Student: What surface does this antibody Fv cover on its target, a nitrile hydratase beta subunit domain-containing protein from Delftia?

Target: MPAMPIDPTHPKHTVHQRVVAGFAGHWKAHGDKYPQRFRLPPEELYHLDHVMHKGEHPGTMWGVPLDADPNTRGEMIAIDGTVVSIAPADPAPAA

Starting Fv: VH: EVQLLESGGGVVQPGGSLRLSCAASGFSLFYSMMNWVRQAPGRGLEWVSAIFGVVDKEYYADSVKGRFTISRDNSKNTLYLQMNSLRAEDTAVYYCAKHSYEYSDGKRIIKLPYWGQGTLVTVSS VL: DIVMTQSPLSLPVTPGEPASISCRSSQSLVDDNGQNKLDWYLQKPGQSPQLLIYLASNRESGVPDRFSGSGSGTDFTLKISRVEAEDVGVYYCMQGLTTKLTFGQGTRLEIK

Computed backbone of the complex, before any changes:
């Protein structure tokens, strides 16, 4: 993927793009502040930890914890506690 | 292990240009906030510029805004500082520096522990 | 910009004696999590800066326990309980509250 700005409302984003878009949306909505945490399907968390970024600490990104949750399709917990979906879009309908 | 290696320093005349490089290893430059910090001979540390890689957000000190451009090449894992319209006061050792991020005891911890060895830029006629 | 002011700028010290360096900021360095975004660095002669203390009072790994940091808000102190010869160099405070980082002027510690 080219290093382009990410729009969290765009239906084609990968898990790393969705997490980054979550950060970007949070910065815009909350004065450049960071969210409390993310919750991701375990497979997606594994992908981030082992493929995308070998950050200083596994299970975090920019100091924000990334929790495995088999019952979510992707969530961000905002600084104010609001739950924001970062789930992937549903498959595109047939043409 | 994180390693940073600056290069591209040298002697230029006022009004000239140089491009500095910072070769990075042991981490992904794309996901990191990177800084350039300079130190004039016998003087203190002065922050110059930063790039917040994944969102391509660039920051500049007022003293260099419009003259310097920070950039990166992810395929080479290399940070750059393009310096144009150089002035005598730009003479300094230039460092690249990398933040580290931790989460401990319910709190985010942001540090700037990794610095390269520096590269000397001399602007003189 | 947040201005950082250090004192003293020159600090001659007898080995084995304590040393104290003050750093003041033009505005509070407390972030939304209640953390003081103030770090201390040592630059030994001919070397790059090395992190000593982060978030006002936490020692970086490998830093001897004779170094301690304290303070909050706008007023911070670095103390060395017993100065050793290897402590010679220039000490800088740095604020990390904003993306535009700013440093104090530096305090040159020398053995007298």

Tutor: It covers a loop bearing target Met61, Trp62 and Gly63, the adjoining Pro65, helical Val20 and Trp27, and another loop carrying Lys33 and Tyr34. Numbering is sequential along each chain. Every structure and binding effect here is computed, not measured. Each design is compared with the template, the best one so far.

Student: Heavy-chain Tyr101, in CDR-H3, rests against target Trp62. Does Y101F help or hurt binding?

Tutor: It is predicted to help, and this design becomes the template. Phe101 keeps the Trp62 contact. The ring probably does the work, and dropping the hydroxyl may spare the cost of burying a polar group.

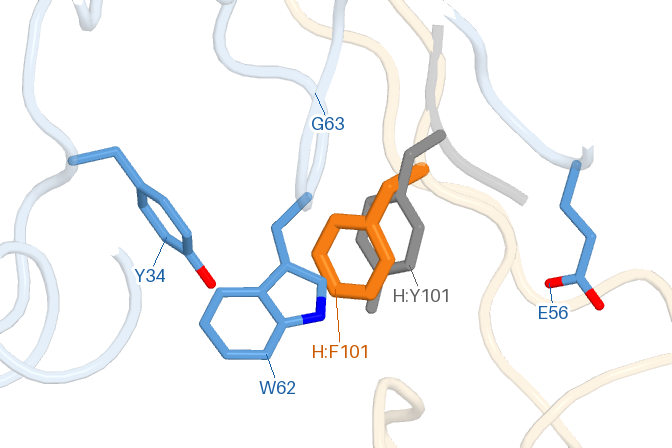
Heavy-chain Y101F beside target Tyr34, Glu56, Trp62 and Gly63, with the old side chain gray, the new one orange and target residues blue. Dashes in these pictures mark polar contacts in a single prediction; a bond that most other predictions lack is treated as absent in the text.

Student: Nearby, heavy-chain Tyr103 lies against target Gly63 and Pro65. How does Y103K stack up against the template?

Tutor: Far behind on predicted binding, with no reliable placement on the target. Aromatic rings pack well against proline and glycine, and a flexible, charged lysine is probably a poor replacement.

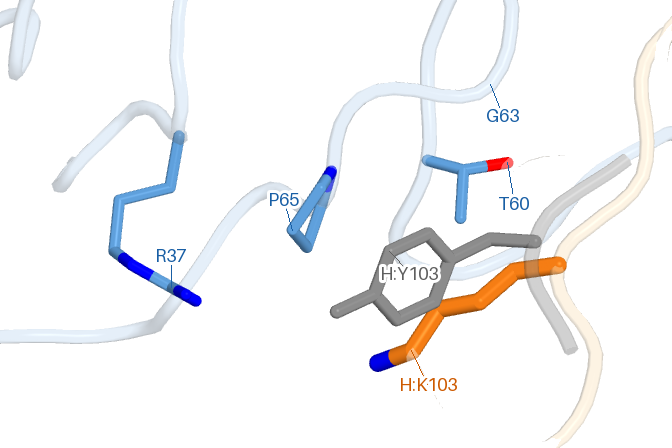
Heavy-chain Y103K laid onto the template's pose, with target Arg37, Thr60, Gly63 and Pro65.

Student: Heavy-chain Asp105, also in CDR-H3, makes no lasting target contact. Does D105G loosen the hold?

Tutor: No, the modelled hold is about the same, so the template stays. Glycine makes no lasting contact either, suggesting that the acid contributes little.

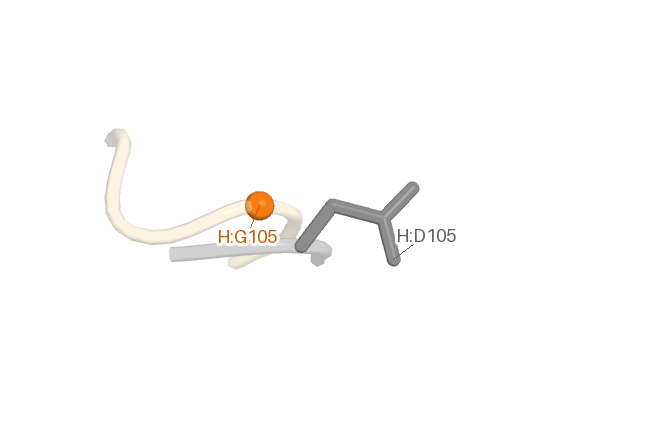
Heavy-chain D105G, with no target residue close enough to draw.

Student: Heavy-chain Glu102 only grazes target Gly63. What does E102Y do to the strength of the complex?

Tutor: Nothing notable in the prediction, and we keep glutamate. Tyrosine also just brushes Gly63, so the ring apparently finds little to lie against.

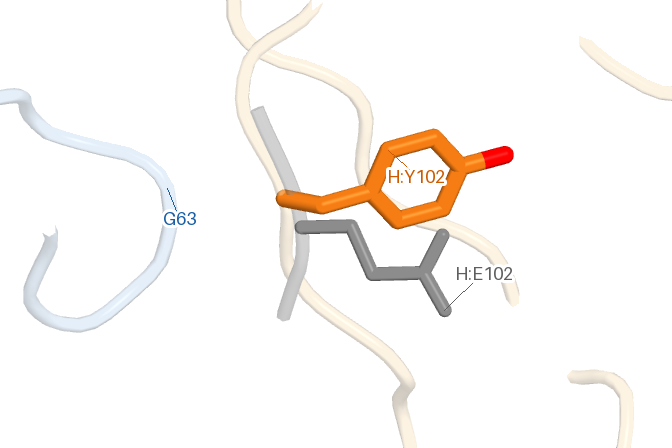
Heavy-chain E102Y near target Gly63.

Student: Is pairing heavy-chain Y103I with R108V helpful or harmful?

Tutor: Tyr103 covers target Gly63 and Pro65, while Arg108 leans on target Tyr34 and Gly63 and hydrogen-bonds to the Trp62 backbone. Replacing both is predicted to hurt badly, leaving the binding pose uncertain. Short, branched side chains supply neither the ring nor the hydrogen bond, though this design cannot apportion the damage.

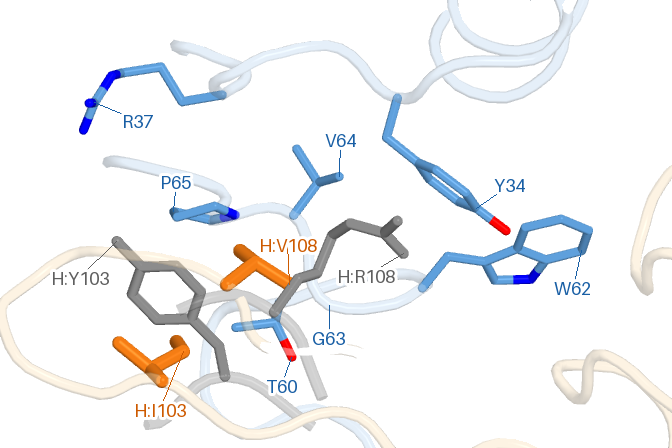
Heavy-chain Y103I and R108V, with target Tyr34, Arg37, Trp62, Gly63 and Pro65 among the residues drawn.

Student: Heavy-chain Phe27, in CDR-H1, skims target Glu56, and Phe101 meets target Trp62. Where does F27M with F101P stand?

Tutor: Far behind the template in computed binding, and without a dependable pose. Proline removes a ring from Trp62 and constrains the CDR-H3 backbone, which makes it a plausible culprit, but Met27 may contribute too.

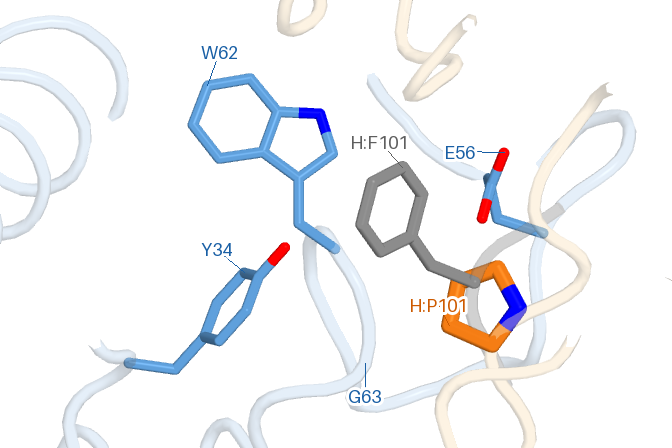
Heavy-chain F101P with target Tyr34, Glu56, Trp62 and Gly63.

Student: Does heavy-chain F27Y, at that same glancing contact with target Glu56, reduce the hold?

Tutor: No, the predicted hold is essentially unaffected, and the template stands. Tyr27 has no persistent target contact, so the position seems peripheral. Heavy-chain Arg108 also loses its hydrogen bond to target Trp62 in this model, without evident cost.

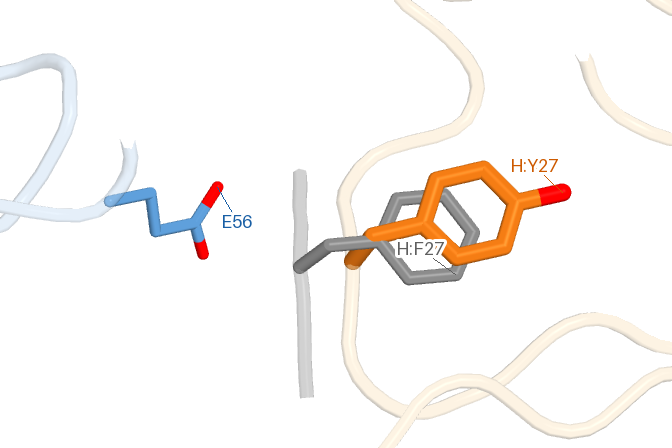
Heavy-chain F27Y near target Glu56.

Student: How do heavy-chain F101N and Y103V together affect the complex? The old rings touch target Trp62 at 101, and Gly63 and Pro65 at 103.

Tutor: They are expected to weaken it greatly, and no convincing pose emerges. Two smaller residues probably leave the target loop poorly covered, although their separate effects are unknown.

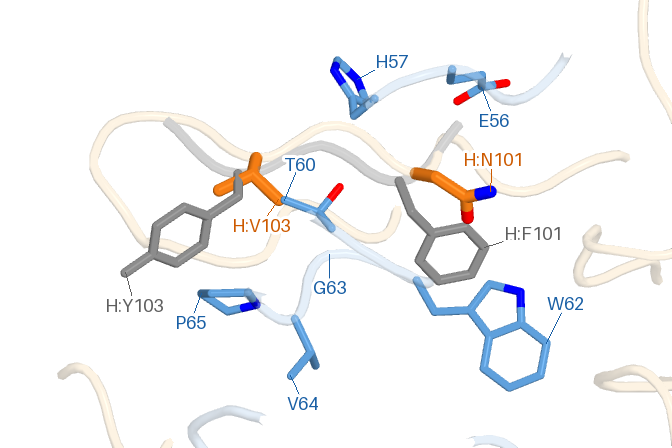
Heavy-chain F101N and Y103V, with target Trp62, Gly63 and Pro65 among the residues drawn.

Student: Does heavy-chain R108V help or hurt by itself, given arginine's contacts with target Tyr34, Gly63 and the Trp62 backbone?

Tutor: It hurts severely in the prediction, leaving the Fv with no trustworthy placement. So this substitution alone suffices for a large loss. Since the hydrogen bond disappears harmlessly with F27Y, arginine's reach and packing may matter more than that one bond.

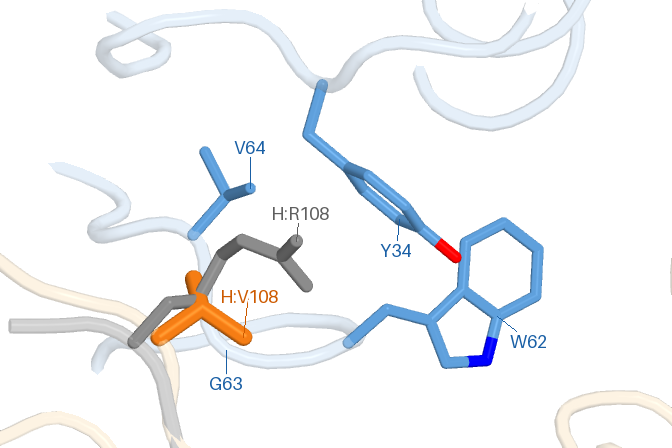
Heavy-chain R108V laid onto the template's pose, with target Tyr34, Trp62, Gly63 and Val64.

Student: In CDR-H2, heavy-chain Phe52 nestles among target Trp27, Tyr34 and Trp62. How does F52Y compare with the template?

Tutor: It falls behind on predicted binding, though less drastically than R108V, and its pose is uncertain. The added hydroxyl may be too bulky or too polar for this aromatic cluster.

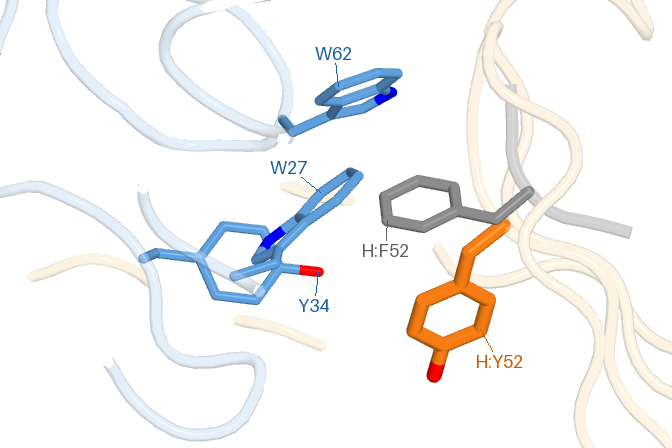
Heavy-chain F52Y among target Trp27, Tyr34 and Trp62.

Student: Heavy-chain Phe30, in CDR-H1, touches target His16. Does F30Y, combined with F52M in that aromatic cluster, weaken the hold?

Tutor: No, the modelled hold becomes firmer, and both substitutions enter the template. Tyr30 still touches His16, and Met52 meets all three aromatics. Heavy-chain Lys57 gains a salt bridge to target Asp32, and light-chain Asp32 reaches target Ile79, while heavy-chain Tyr103 loses target Gly63. Flexible, nonpolar methionine may fit between the rings where tyrosine struggles, but neither substitution can take sole credit.

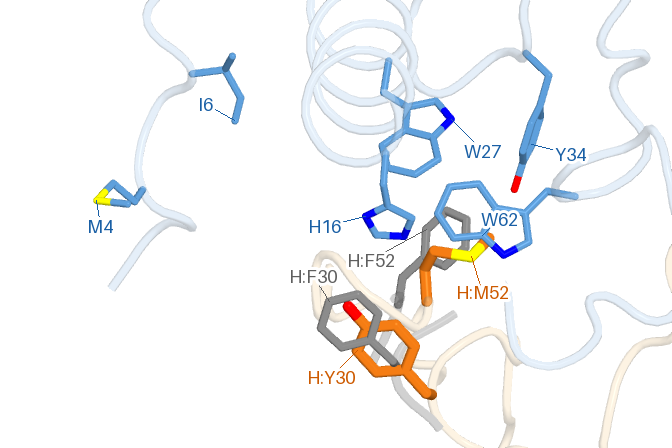
Heavy-chain F30Y and F52M, with target His16, Trp27, Tyr34 and Trp62 among the residues drawn.

Student: What does heavy-chain Y31S with R108V do to the complex?

Tutor: Tyr31 spans target His16, Met52, His53 and Met61, and its backbone hydrogen-bonds to target Trp62. Arg108 retains its earlier contacts and now touches target Val64. The pair is predicted to weaken the complex greatly, with no credible pose. Serine would cover much less surface, but R108V is so damaging alone that we cannot judge Y31S.

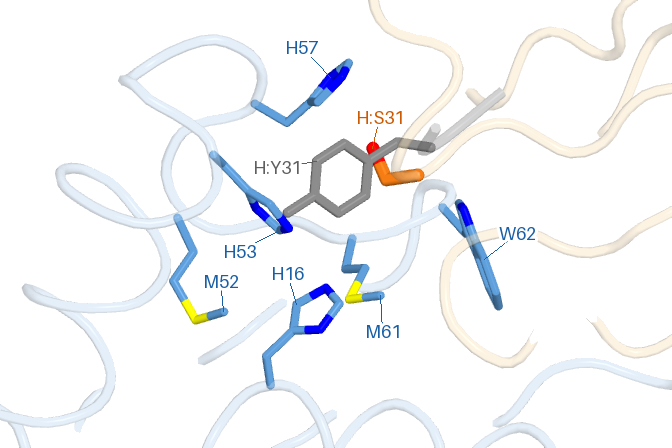
Heavy-chain Y31S with target His16, Met52, His53, His57, Met61 and Trp62.

Student: Heavy-chain Tyr30 sits against target His16. Light-chain Asp32, in CDR-L1, forms a salt bridge with target Lys33 and touches target Ile79. Do heavy-chain Y30Q and light-chain D32N together help or hurt?

Tutor: They hurt computed binding heavily, and the pose becomes unreliable. Asparagine lacks the charge for a salt bridge, and glutamine lacks a ring to set against histidine. Either loss, or both, could be responsible.

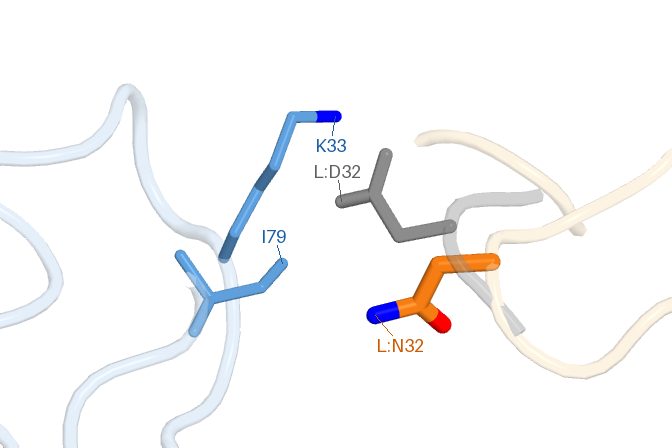
Light-chain D32N with target Lys33 and Ile79.

Student: Heavy-chain Glu58, in CDR-H2, has no stable target contact. How does E58I measure up?

Tutor: It comes out ahead on predicted binding and becomes the template. Isoleucine has no stable contact either, but heavy-chain Tyr31 gains a hydrogen bond to the backbone of target Met52. The effect appears indirect, and the contacts don't reveal how it arises.

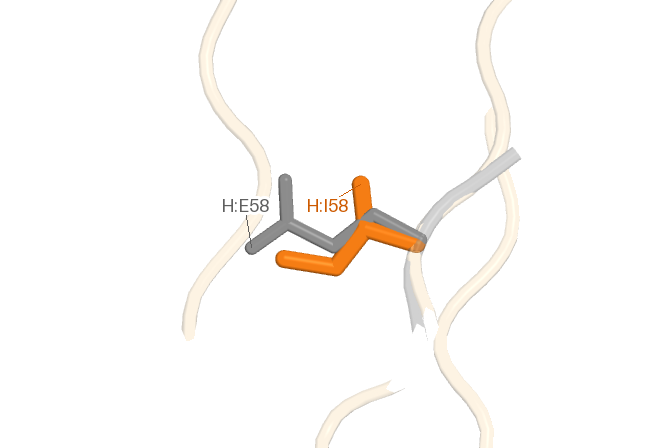
Heavy-chain E58I, with no target residue near enough to show.

Student: Neither heavy-chain Ile110, in CDR-H3, nor light-chain Asn33, in CDR-L1, steadily touches the target. Does combining I110V and N33D at those positions reduce the hold?

Tutor: No, the hold is expected to tighten, and both are carried forward. Neither new residue makes a steady contact, but heavy-chain contacts shift. Tyr31 hydrogen-bonds to target His16, Lys98 forms a salt bridge with target Glu56, and the Phe101 backbone hydrogen-bonds to target His57. Meanwhile, Tyr30 leaves target His16, and Tyr31 gives up target His53 and its bond to target Met52. The loops may settle differently, though which substitution drives this is unresolved.

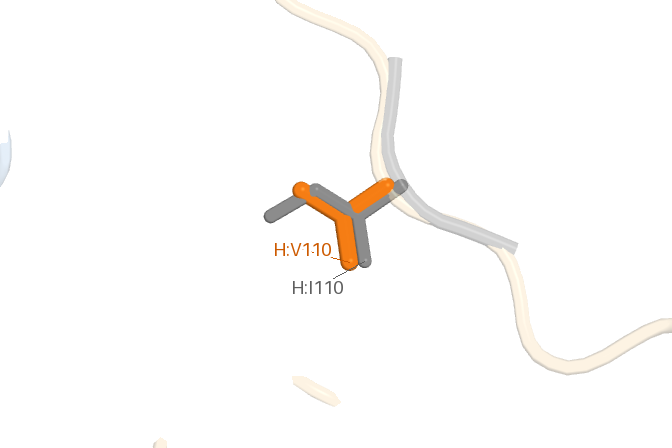
Heavy-chain I110V, with no target residue close enough to draw.

Student: Which design is best overall?

Tutor: That last one, with heavy-chain F30Y, F52M, E58I, Y101F and I110V, plus light-chain N33D. Its predicted binding is far better than the starting design's, with moderate confidence in the interface.

Final Fv: VH: EVQLLESGGGVVQPGGSLRLSCAASGFSLYYSMMNWVRQAPGRGLEWVSAIMGVVDKIYYADSVKGRFTISRDNSKNTLYLQMNSLRAEDTAVYYCAKHSFEYSDGKRIVKLPYWGQGTLVTVSS VL: DIVMTQSPLSLPVTPGEPASISCRSSQSLVDDDGQNKLDWYLQKPGQSPQLLIYLASNRESGVPDRFSGSGSGTDFTLKISRVEAEDVGVYYCMQGLTTKLTFGQGTRLEIK

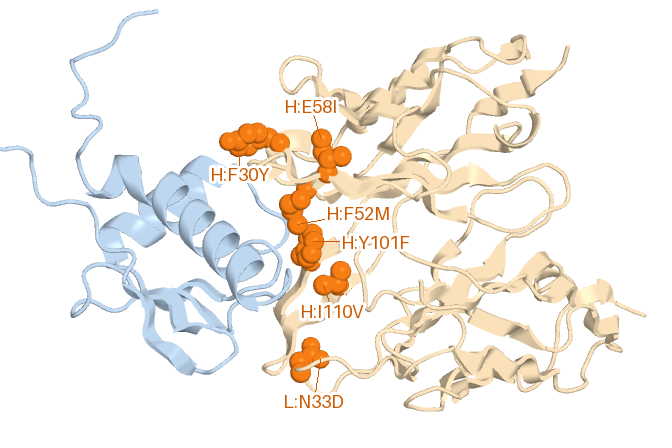
The whole final complex, with the target pale blue, the binder pale orange and side chains that differ from the start as orange spheres.

Student: So what does this target want from a binder?

Tutor: The predictions favor nonpolar packing around target Trp62, supplied by heavy-chain Phe101, Met52 and Val54, with Met52 and Val55 also covering target Trp27. They favor a ring at heavy-chain 103 against target Pro65, and a long arginine at 108 against target Tyr34 and Gly63. Heavy-chain Tyr31 bridges target His16, Met52 and Met61, though its contribution is never isolated.

Complementary charges complete the modelled interface: heavy-chain Lys57 and Lys98 meet target Asp32 and Glu56, and light-chain Asp31 and Asp32 meet target Lys33. Heavy-chain 27, 102 and 105 tolerate a substitution with little effect, while changes outside the direct contacts can still help.

The predictions argue against a hydroxyl on the ring at heavy-chain 52 or 101, lysine at 103 and valine at 108. On evidence from paired substitutions only, they also discourage shrinking the ring at heavy-chain 101 or neutralizing light-chain Asp32.